# A minibinder against Clostridium thioredoxin

The target was thioredoxin from Clostridium.

Target sequence: MIHLEEKDFDNEVRNYDGVVLIDFWATWCAPCKMIAPIVEALSKEITEVKFAKVDVDKNPAIANEFKIASIPTLKIFKAGEVVDTLVGFRPKEEIEALIRKHL

Starting binder sequence: GLDELSDEELLEFFEYMYEYFEEKGEDELKEIMKIFKESMRNLLRDEEIDGERRRRNRRQIIFDLREIMEMYYDGDWEELFEEFLRRR

Every structure and binding outcome described here came from computation, and none was measured.

## Helix 2 and the target's Trp28 and Ala30

The first mutant combined I35N, F36D and L43V, all in the binder's second helix. Computed binding fell sharply relative to the reference, meaning the best design so far, which at this point was the starting one. In that design, Ile35 lay against the target's Ala30 and Lys33, Phe36 against Ala30, and Leu43 against Trp28. The mutant could not be placed on the target with any confidence. Two hydrophobic side chains had become polar and a third had shrunk, which plausibly spoiled a surface suited to nonpolar packing, though no single substitution could be blamed.

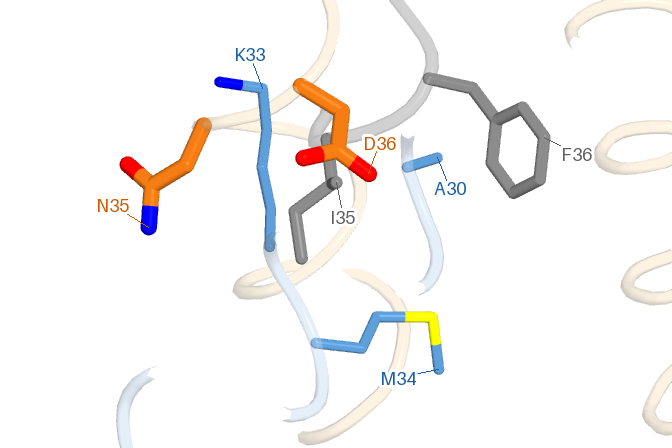
F36D and I35N, laid onto the earlier design's pose near target Ala30, Lys33 and Met34, with old side chains in gray, new ones in orange and target residues in blue. Dashes in these pictures mark polar contacts in a single prediction; the discussion ignores those that don't recur across predictions.

Next came S39A, in the same helix, and it was predicted to weaken binding. The binder's Ser39 rested on the target's Trp28 and Ala30 and made a hydrogen bond to the backbone of Ala30. Alanine kept the packing but had no hydroxyl to offer. The missing hydrogen bond was the likeliest cost, at least in this version of the binder.

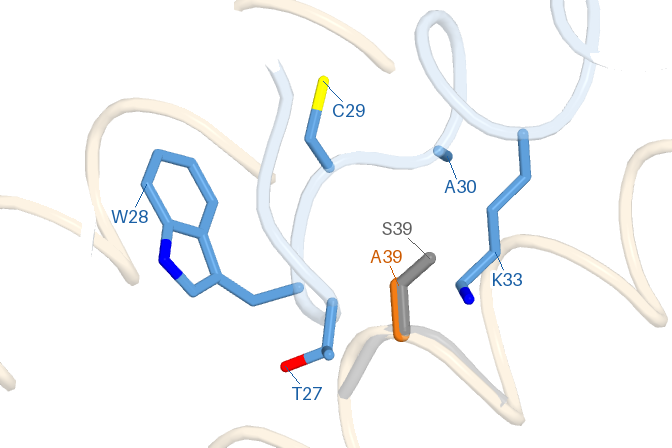
S39A beside target Trp28, Ala30 and their neighbours.

## Around the target's Met34 and Trp28

In helix 3, I68R was expected to hurt a great deal. The binder's Ile68 sat against the target's Met34. Arginine still reached that methionine, but the nearby binder residue Tyr72 lost its own contact with it. Methionine offers a flexible, greasy surface with nothing to balance a charge, so a long cationic side chain was probably a poor partner and may have disturbed its neighbour too.

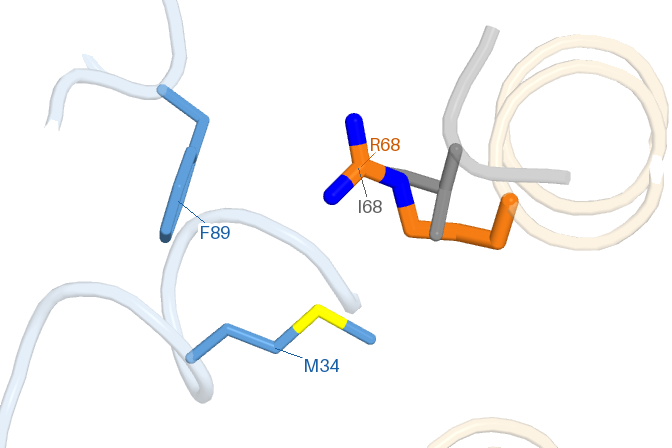
I68R near target Met34 and Phe89.

Back in helix 2, the mutant L43I sent computed binding far down. Leu43 had leaned on the target's Trp28, and with isoleucine there was no reliable bound arrangement to inspect. These two residues have the same size and are similarly hydrophobic, which suggested that shape mattered. Isoleucine branches right next to the backbone, as did the valine in the first mutant, and that may have suited the helix or the tryptophan less well.

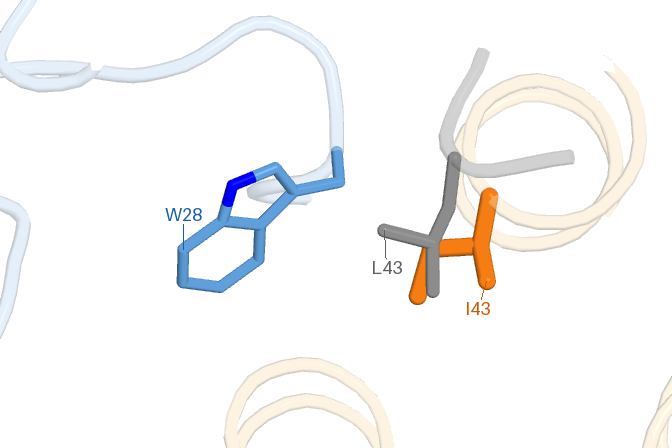
L43I next to target Trp28.

## The margins of helix 2

The substitution R41Q was predicted to strengthen binding, and this mutant became the reference. Neither the arginine nor the glutamine at binder position 41 made a lasting contact with the target. Removing a positive charge might have affected the binder's own helix or its overall electrostatics, but the contacts did not explain the gain.

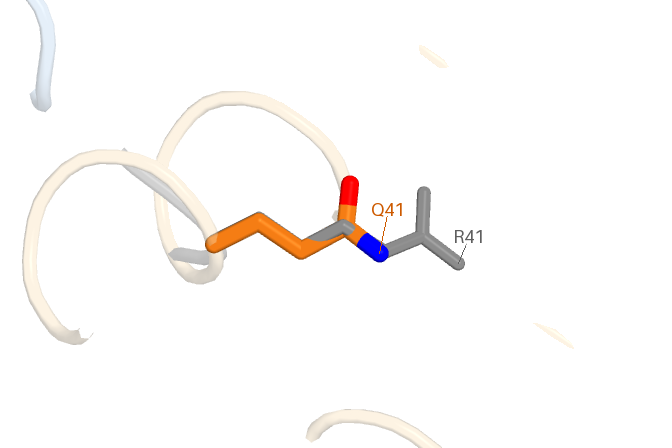
R41Q, with no target residue close enough to be drawn.

With Gln41 in place, I35A was tried, and it was expected to hurt badly. The binder's Ile35 had spanned the target's Ala30 and Lys33, whereas alanine reached only Ala30. Other contacts shifted as well. Binder Glu38 settled against Lys33, Ser39 gained a hydrogen bond to the backbone of Trp28, and Tyr72 came away from Met34. The binder's Asp46 also ceased to sit near the like charge of the target's Asp57. Several of those changes looked favorable, yet they apparently could not make up for the lost hydrophobic bulk.

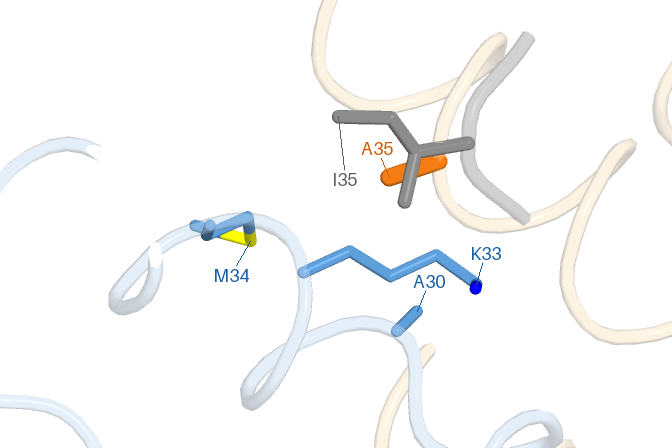
I35A near target Ala30, Lys33 and Met34.

N42D left computed binding about where it was, and the reference was kept. The binder's Asn42 had touched the target's Thr27 and formed a hydrogen bond to its backbone. Aspartate stayed against Thr27 but gave up that bond and made a salt bridge with the target's Lys33. Binder Ile35 also picked up a contact with Met34. It looked like an even trade of one polar interaction for another.

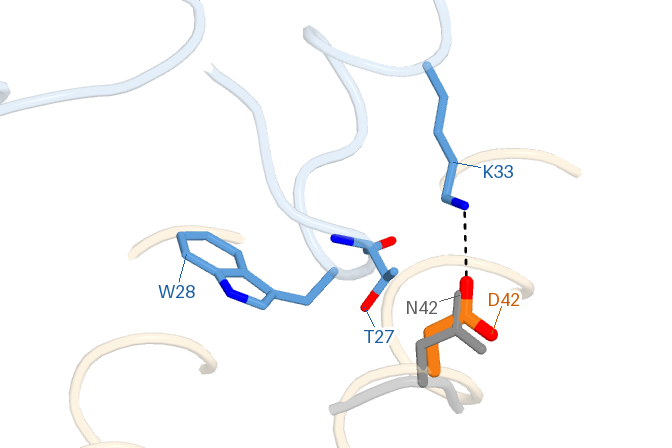
N42D among target Thr27, Trp28 and Lys33.

## The connecting loop and helix 3

I49L, in the binder loop between helices 2 and 3, was predicted to weaken binding. Neither isoleucine nor leucine was in steady touch with the target, so the interface offered no explanation. One possibility was that Ile49 helped shape the loop that set the two helices in place.

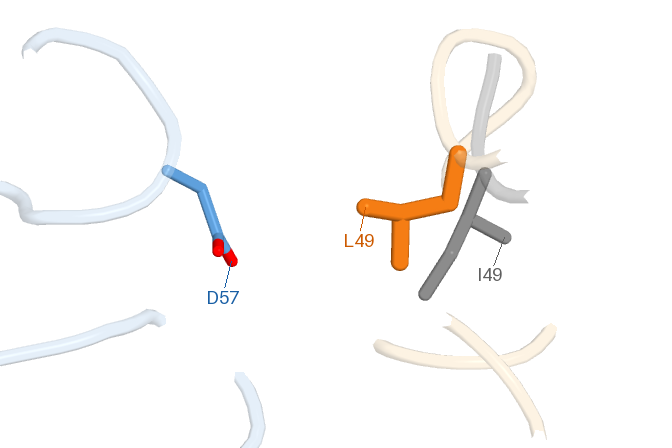
I49L, shown with target Asp57.

The mutant I61W brought a large drop in computed binding. Ile61, in helix 3 of the binder, had fitted against the target's Trp28, but the much larger tryptophan only grazed it. Across in helix 2, Ser39 lost its hydrogen bond to the backbone of Ala30, although Ile35 gained a contact with Met34. The bulky ring probably could not occupy the isoleucine's space and nudged the interface out of register. A bigger hydrophobic residue had not meant better packing.

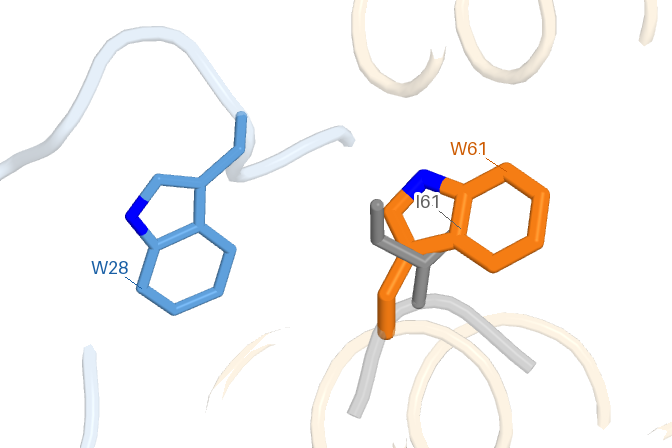
I61W beside target Trp28.

One helical turn along, D64E was expected to hurt severely. The binder's Asp64 had rested against the target's Pro31, and the glutamate mutant yielded no trustworthy model of the complex. The charge was unchanged and the side chain was longer by only a methylene group. That hinted at very little room beside the proline, although without a dependable structure the idea remained an inference.

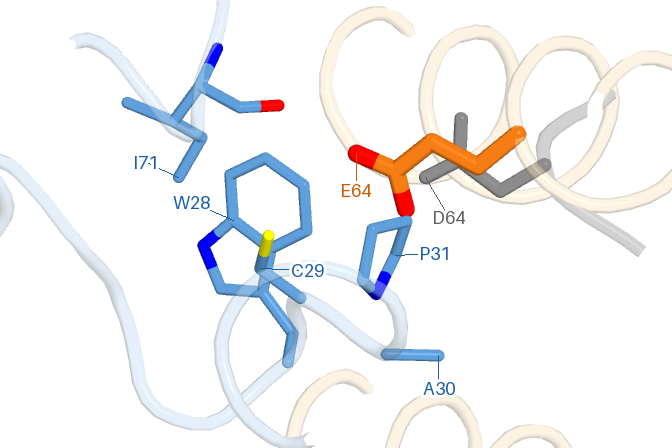
D64E near target Pro31, with Trp28, Cys29, Ala30 and Ile71 also drawn.

## Around the target's Lys33 and Phe89

The next mutant carried L2A, N42D and Y72F. Computed binding went up, and it took over as the reference, with Gln41 retained. Position 2, near the binder's N terminus, had no persistent target contact before or after. Asp42 again exchanged the hydrogen bond to the target's Thr27 backbone for a salt bridge with Lys33. In helix 3, Tyr72 had touched Met34, and Phe72 touched both Met34 and the target's Phe89. Binder Ile35 also extended to Met34, and Ile68 to Pro31.

Losing the tyrosine hydroxyl may have let the ring settle into a more hydrophobic setting. Since N42D alone had made little difference, it was tempting to credit Y72F. But neither Y72F nor L2A was tested by itself, so the gain belonged to the combination.

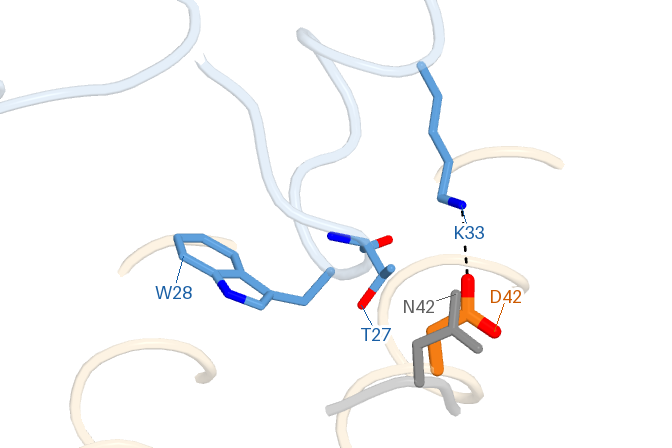
N42D in the triple mutant, with target Thr27, Trp28 and Lys33.

E9Q, K37A and S39A were then introduced together, and they were predicted to weaken binding greatly. Binder position 9 in helix 1 and position 37 in helix 2 made no regular contact with the target in either form. Ala39 lacked the serine's hydrogen bond to the backbone of Ala30, but stayed against Trp28 and Ala30 and also touched Lys33. The two other substitutions each removed a charge, which could have mattered within the binder. The contacts alone did not account for so large a fall.

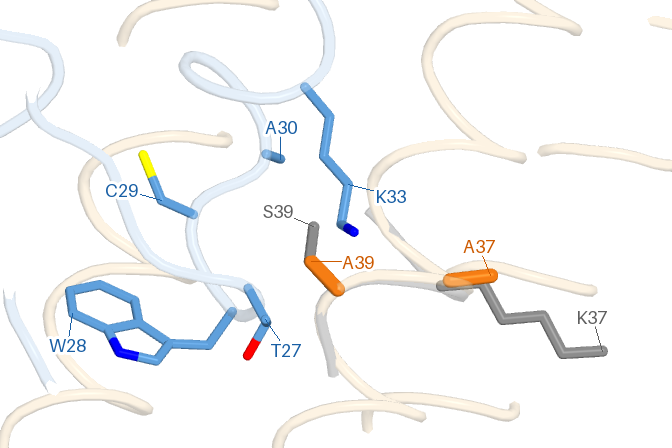
S39A and K37A, shown with target Trp28, Ala30, Lys33 and their neighbours.

S39A was then made alone on the same reference, and computed binding was essentially unchanged, so serine stayed. As in the preceding mutant, alanine lost the hydrogen bond and lay against the target's Trp28, Ala30 and Lys33. The contact with Lys33 had been absent when S39A was made in the starting design, and it may have offset the loss here. The value of the hydroxyl thus seemed to depend on the rest of the binder. This result also suggested that the preceding drop had involved E9Q, K37A or both, perhaps in concert with S39A.

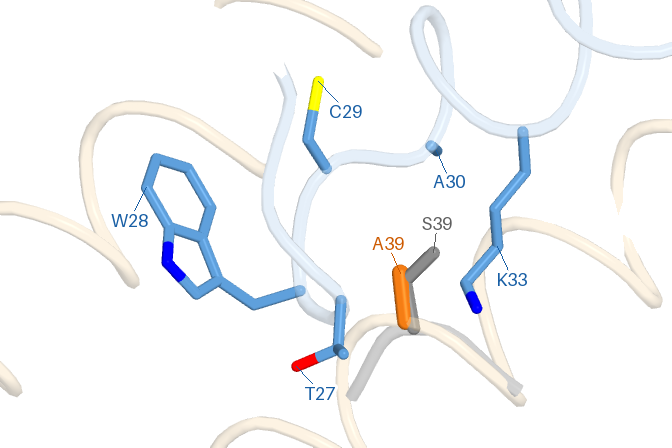
S39A in the updated binder, beside target Trp28, Ala30 and Lys33.

## The helices flanking the target's Trp28

Another mutant joined I35L and L43I in helix 2 with R53K in helix 3. The set was expected to hurt substantially. Leu35 held on to the target's Lys33 and Met34 but lost the contact that isoleucine had made with Ala30. Ile43 did lie against Trp28 this time, as leucine had. Lys53 formed a salt bridge with the target's Asp57, which arginine had only brushed, and binder Ser39 added a hydrogen bond to the backbone of Trp28.

Those new polar interactions did not rescue the mutant. L43I was a natural suspect, given its earlier result alone, and the altered fit at position 35 may have contributed, but their shares could not be separated.

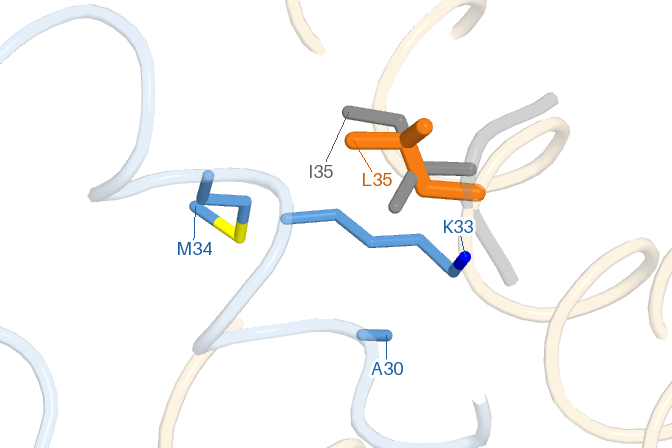
I35L near target Ala30, Lys33 and Met34.

With I61T, computed binding went down. Threonine kept the branched shape of the binder's Ile61 but was shorter and more polar, and it scarcely reached the target's Trp28. The predicted loss was milder than that from tryptophan in the earlier reference. Both replacements had largely given up the contact, suggesting that this position needed a hydrophobic side chain of closely matched size.

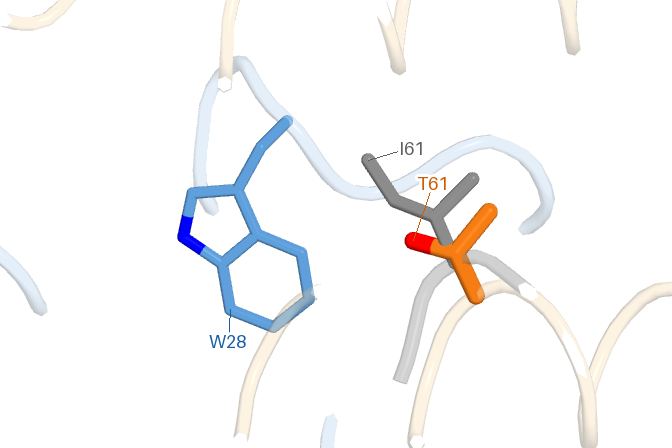
I61T beside target Trp28.

The neighbouring substitution I62V was expected neither to help nor to hurt appreciably, and it was not carried forward. Binder position 62 had no stable contact with the target as either isoleucine or valine. Although it was next in sequence to the sensitive Ile61, a single step around a helix points a side chain in quite a different direction, which may explain why a small trim was tolerated.

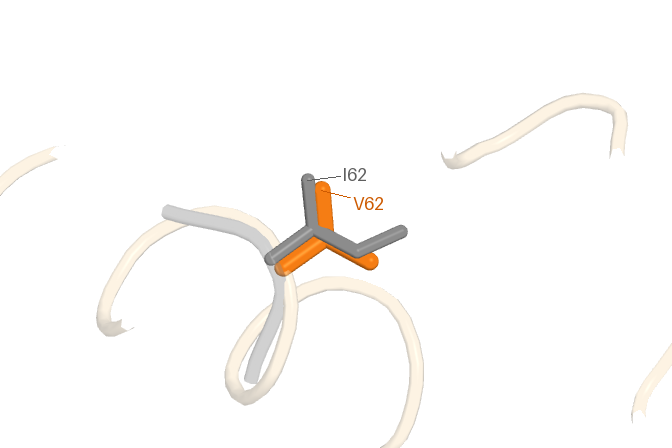
I62V, with no target residue near enough to appear.

M33A, S39G and I61T, made together, were predicted to weaken binding by a wide margin. Binder position 33, in helix 2, did not engage the target consistently before or after. Gly39 lost the serine's hydrogen bond and packing, making only glancing contact with the target's Thr27, Trp28 and Lys33. Thr61 again fell almost out of reach of Trp28.

The fall exceeded that from I61T alone, so the other substitutions probably added to it. Packing on the tryptophan had thinned from both helices at once. Glycine also tends to destabilize helices, and shortening the binder's Met33 could have loosened its fold.

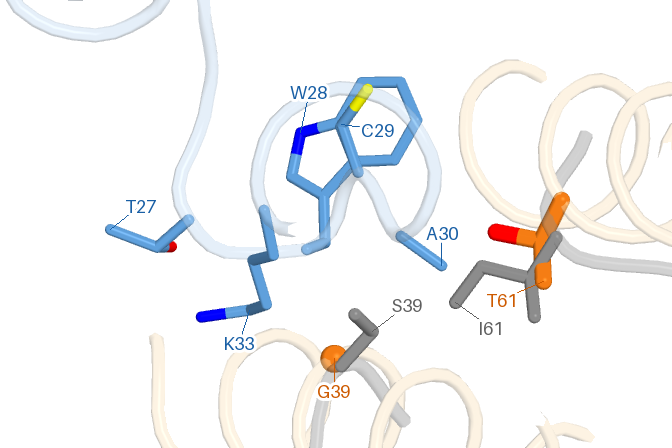
S39G and I61T around target Trp28, with Thr27, Cys29, Ala30 and Lys33 also drawn.

Within helix 3, N57M, Q60I and I68Y were combined, and computed binding dropped steeply. In the reference, the binder's Asn57 and Gln60 both lay against the target's Trp28, while Ile68 bridged Pro31 and Met34. No convincing bound structure emerged for the mutant. Making the residues around the tryptophan more hydrophobic might have sounded attractive, but their shapes changed too, and tyrosine brought extra bulk to a position where arginine had already fared poorly. Any of the three could have been responsible.

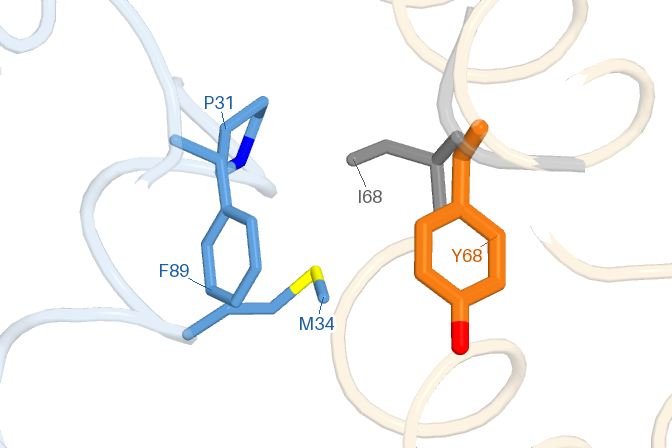
I68Y, laid onto the earlier design's pose near target Pro31, Met34 and Phe89.

## The whole interface

The best design overall differed from the start by L2A, R41Q, N42D and Y72F. It was predicted to bind far more strongly than the starting binder, and its interface was modelled with confidence.

Final binder sequence: GADELSDEELLEFFEYMYEYFEEKGEDELKEIMKIFKESMQDLLRDEEIDGERRRRNRRQIIFDLREIMEMFYDGDWEELFEEFLRRR

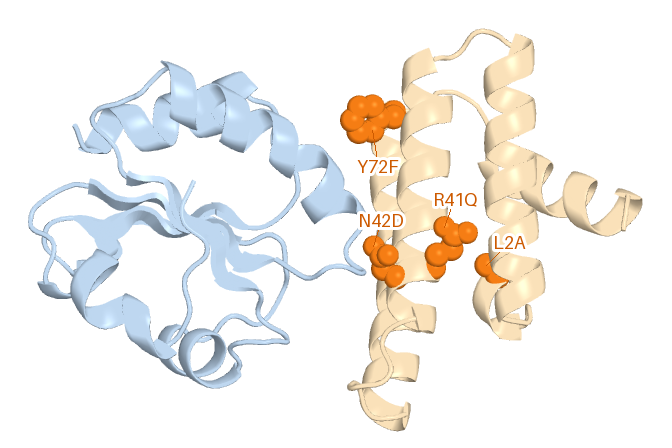
The whole final complex, with the target in pale blue, the binder in pale orange and the side chains that differ from the start as orange spheres.

The predictions favored a closely fitted, largely hydrophobic face built from helices 2 and 3. Around the target's Trp28, they favored leucine at binder position 43 and isoleucine at 61, alongside Asn57 and Gln60, which were never varied singly. Across the target's Ala30, Pro31 and Met34, the nonpolar contacts came from binder Ile32, Ile35, Phe36 and Ile68, with Phe72 extending the patch to Phe89. Ile35 appeared to need its bulk, and position 68 did best with a compact, uncharged side chain.

Among the polar positions, the predictions favored the short aspartate at 64, against the target's Pro31. Position 39 suited serine, with its hydrogen bond to the Ala30 backbone, although alanine did about as well in the final background. At 42, aspartate paired with the target's Lys33 and asparagine bonded to Thr27 performed similarly. Gln41 was preferred to arginine for reasons the contacts did not reveal.

The predictions argued against adding charge beside the target's Met34, shrinking Ile35, making Ile61 much larger or smaller, and lengthening Asp64. They also counselled against assuming that a conservative swap, or one away from the interface, would be harmless. Extra salt bridges and hydrogen bonds did not save mutants whose hydrophobic side chains had been altered, so what the predictions favored above all was preserving the close fit around the target's Trp28, Ala30, Pro31 and Met34.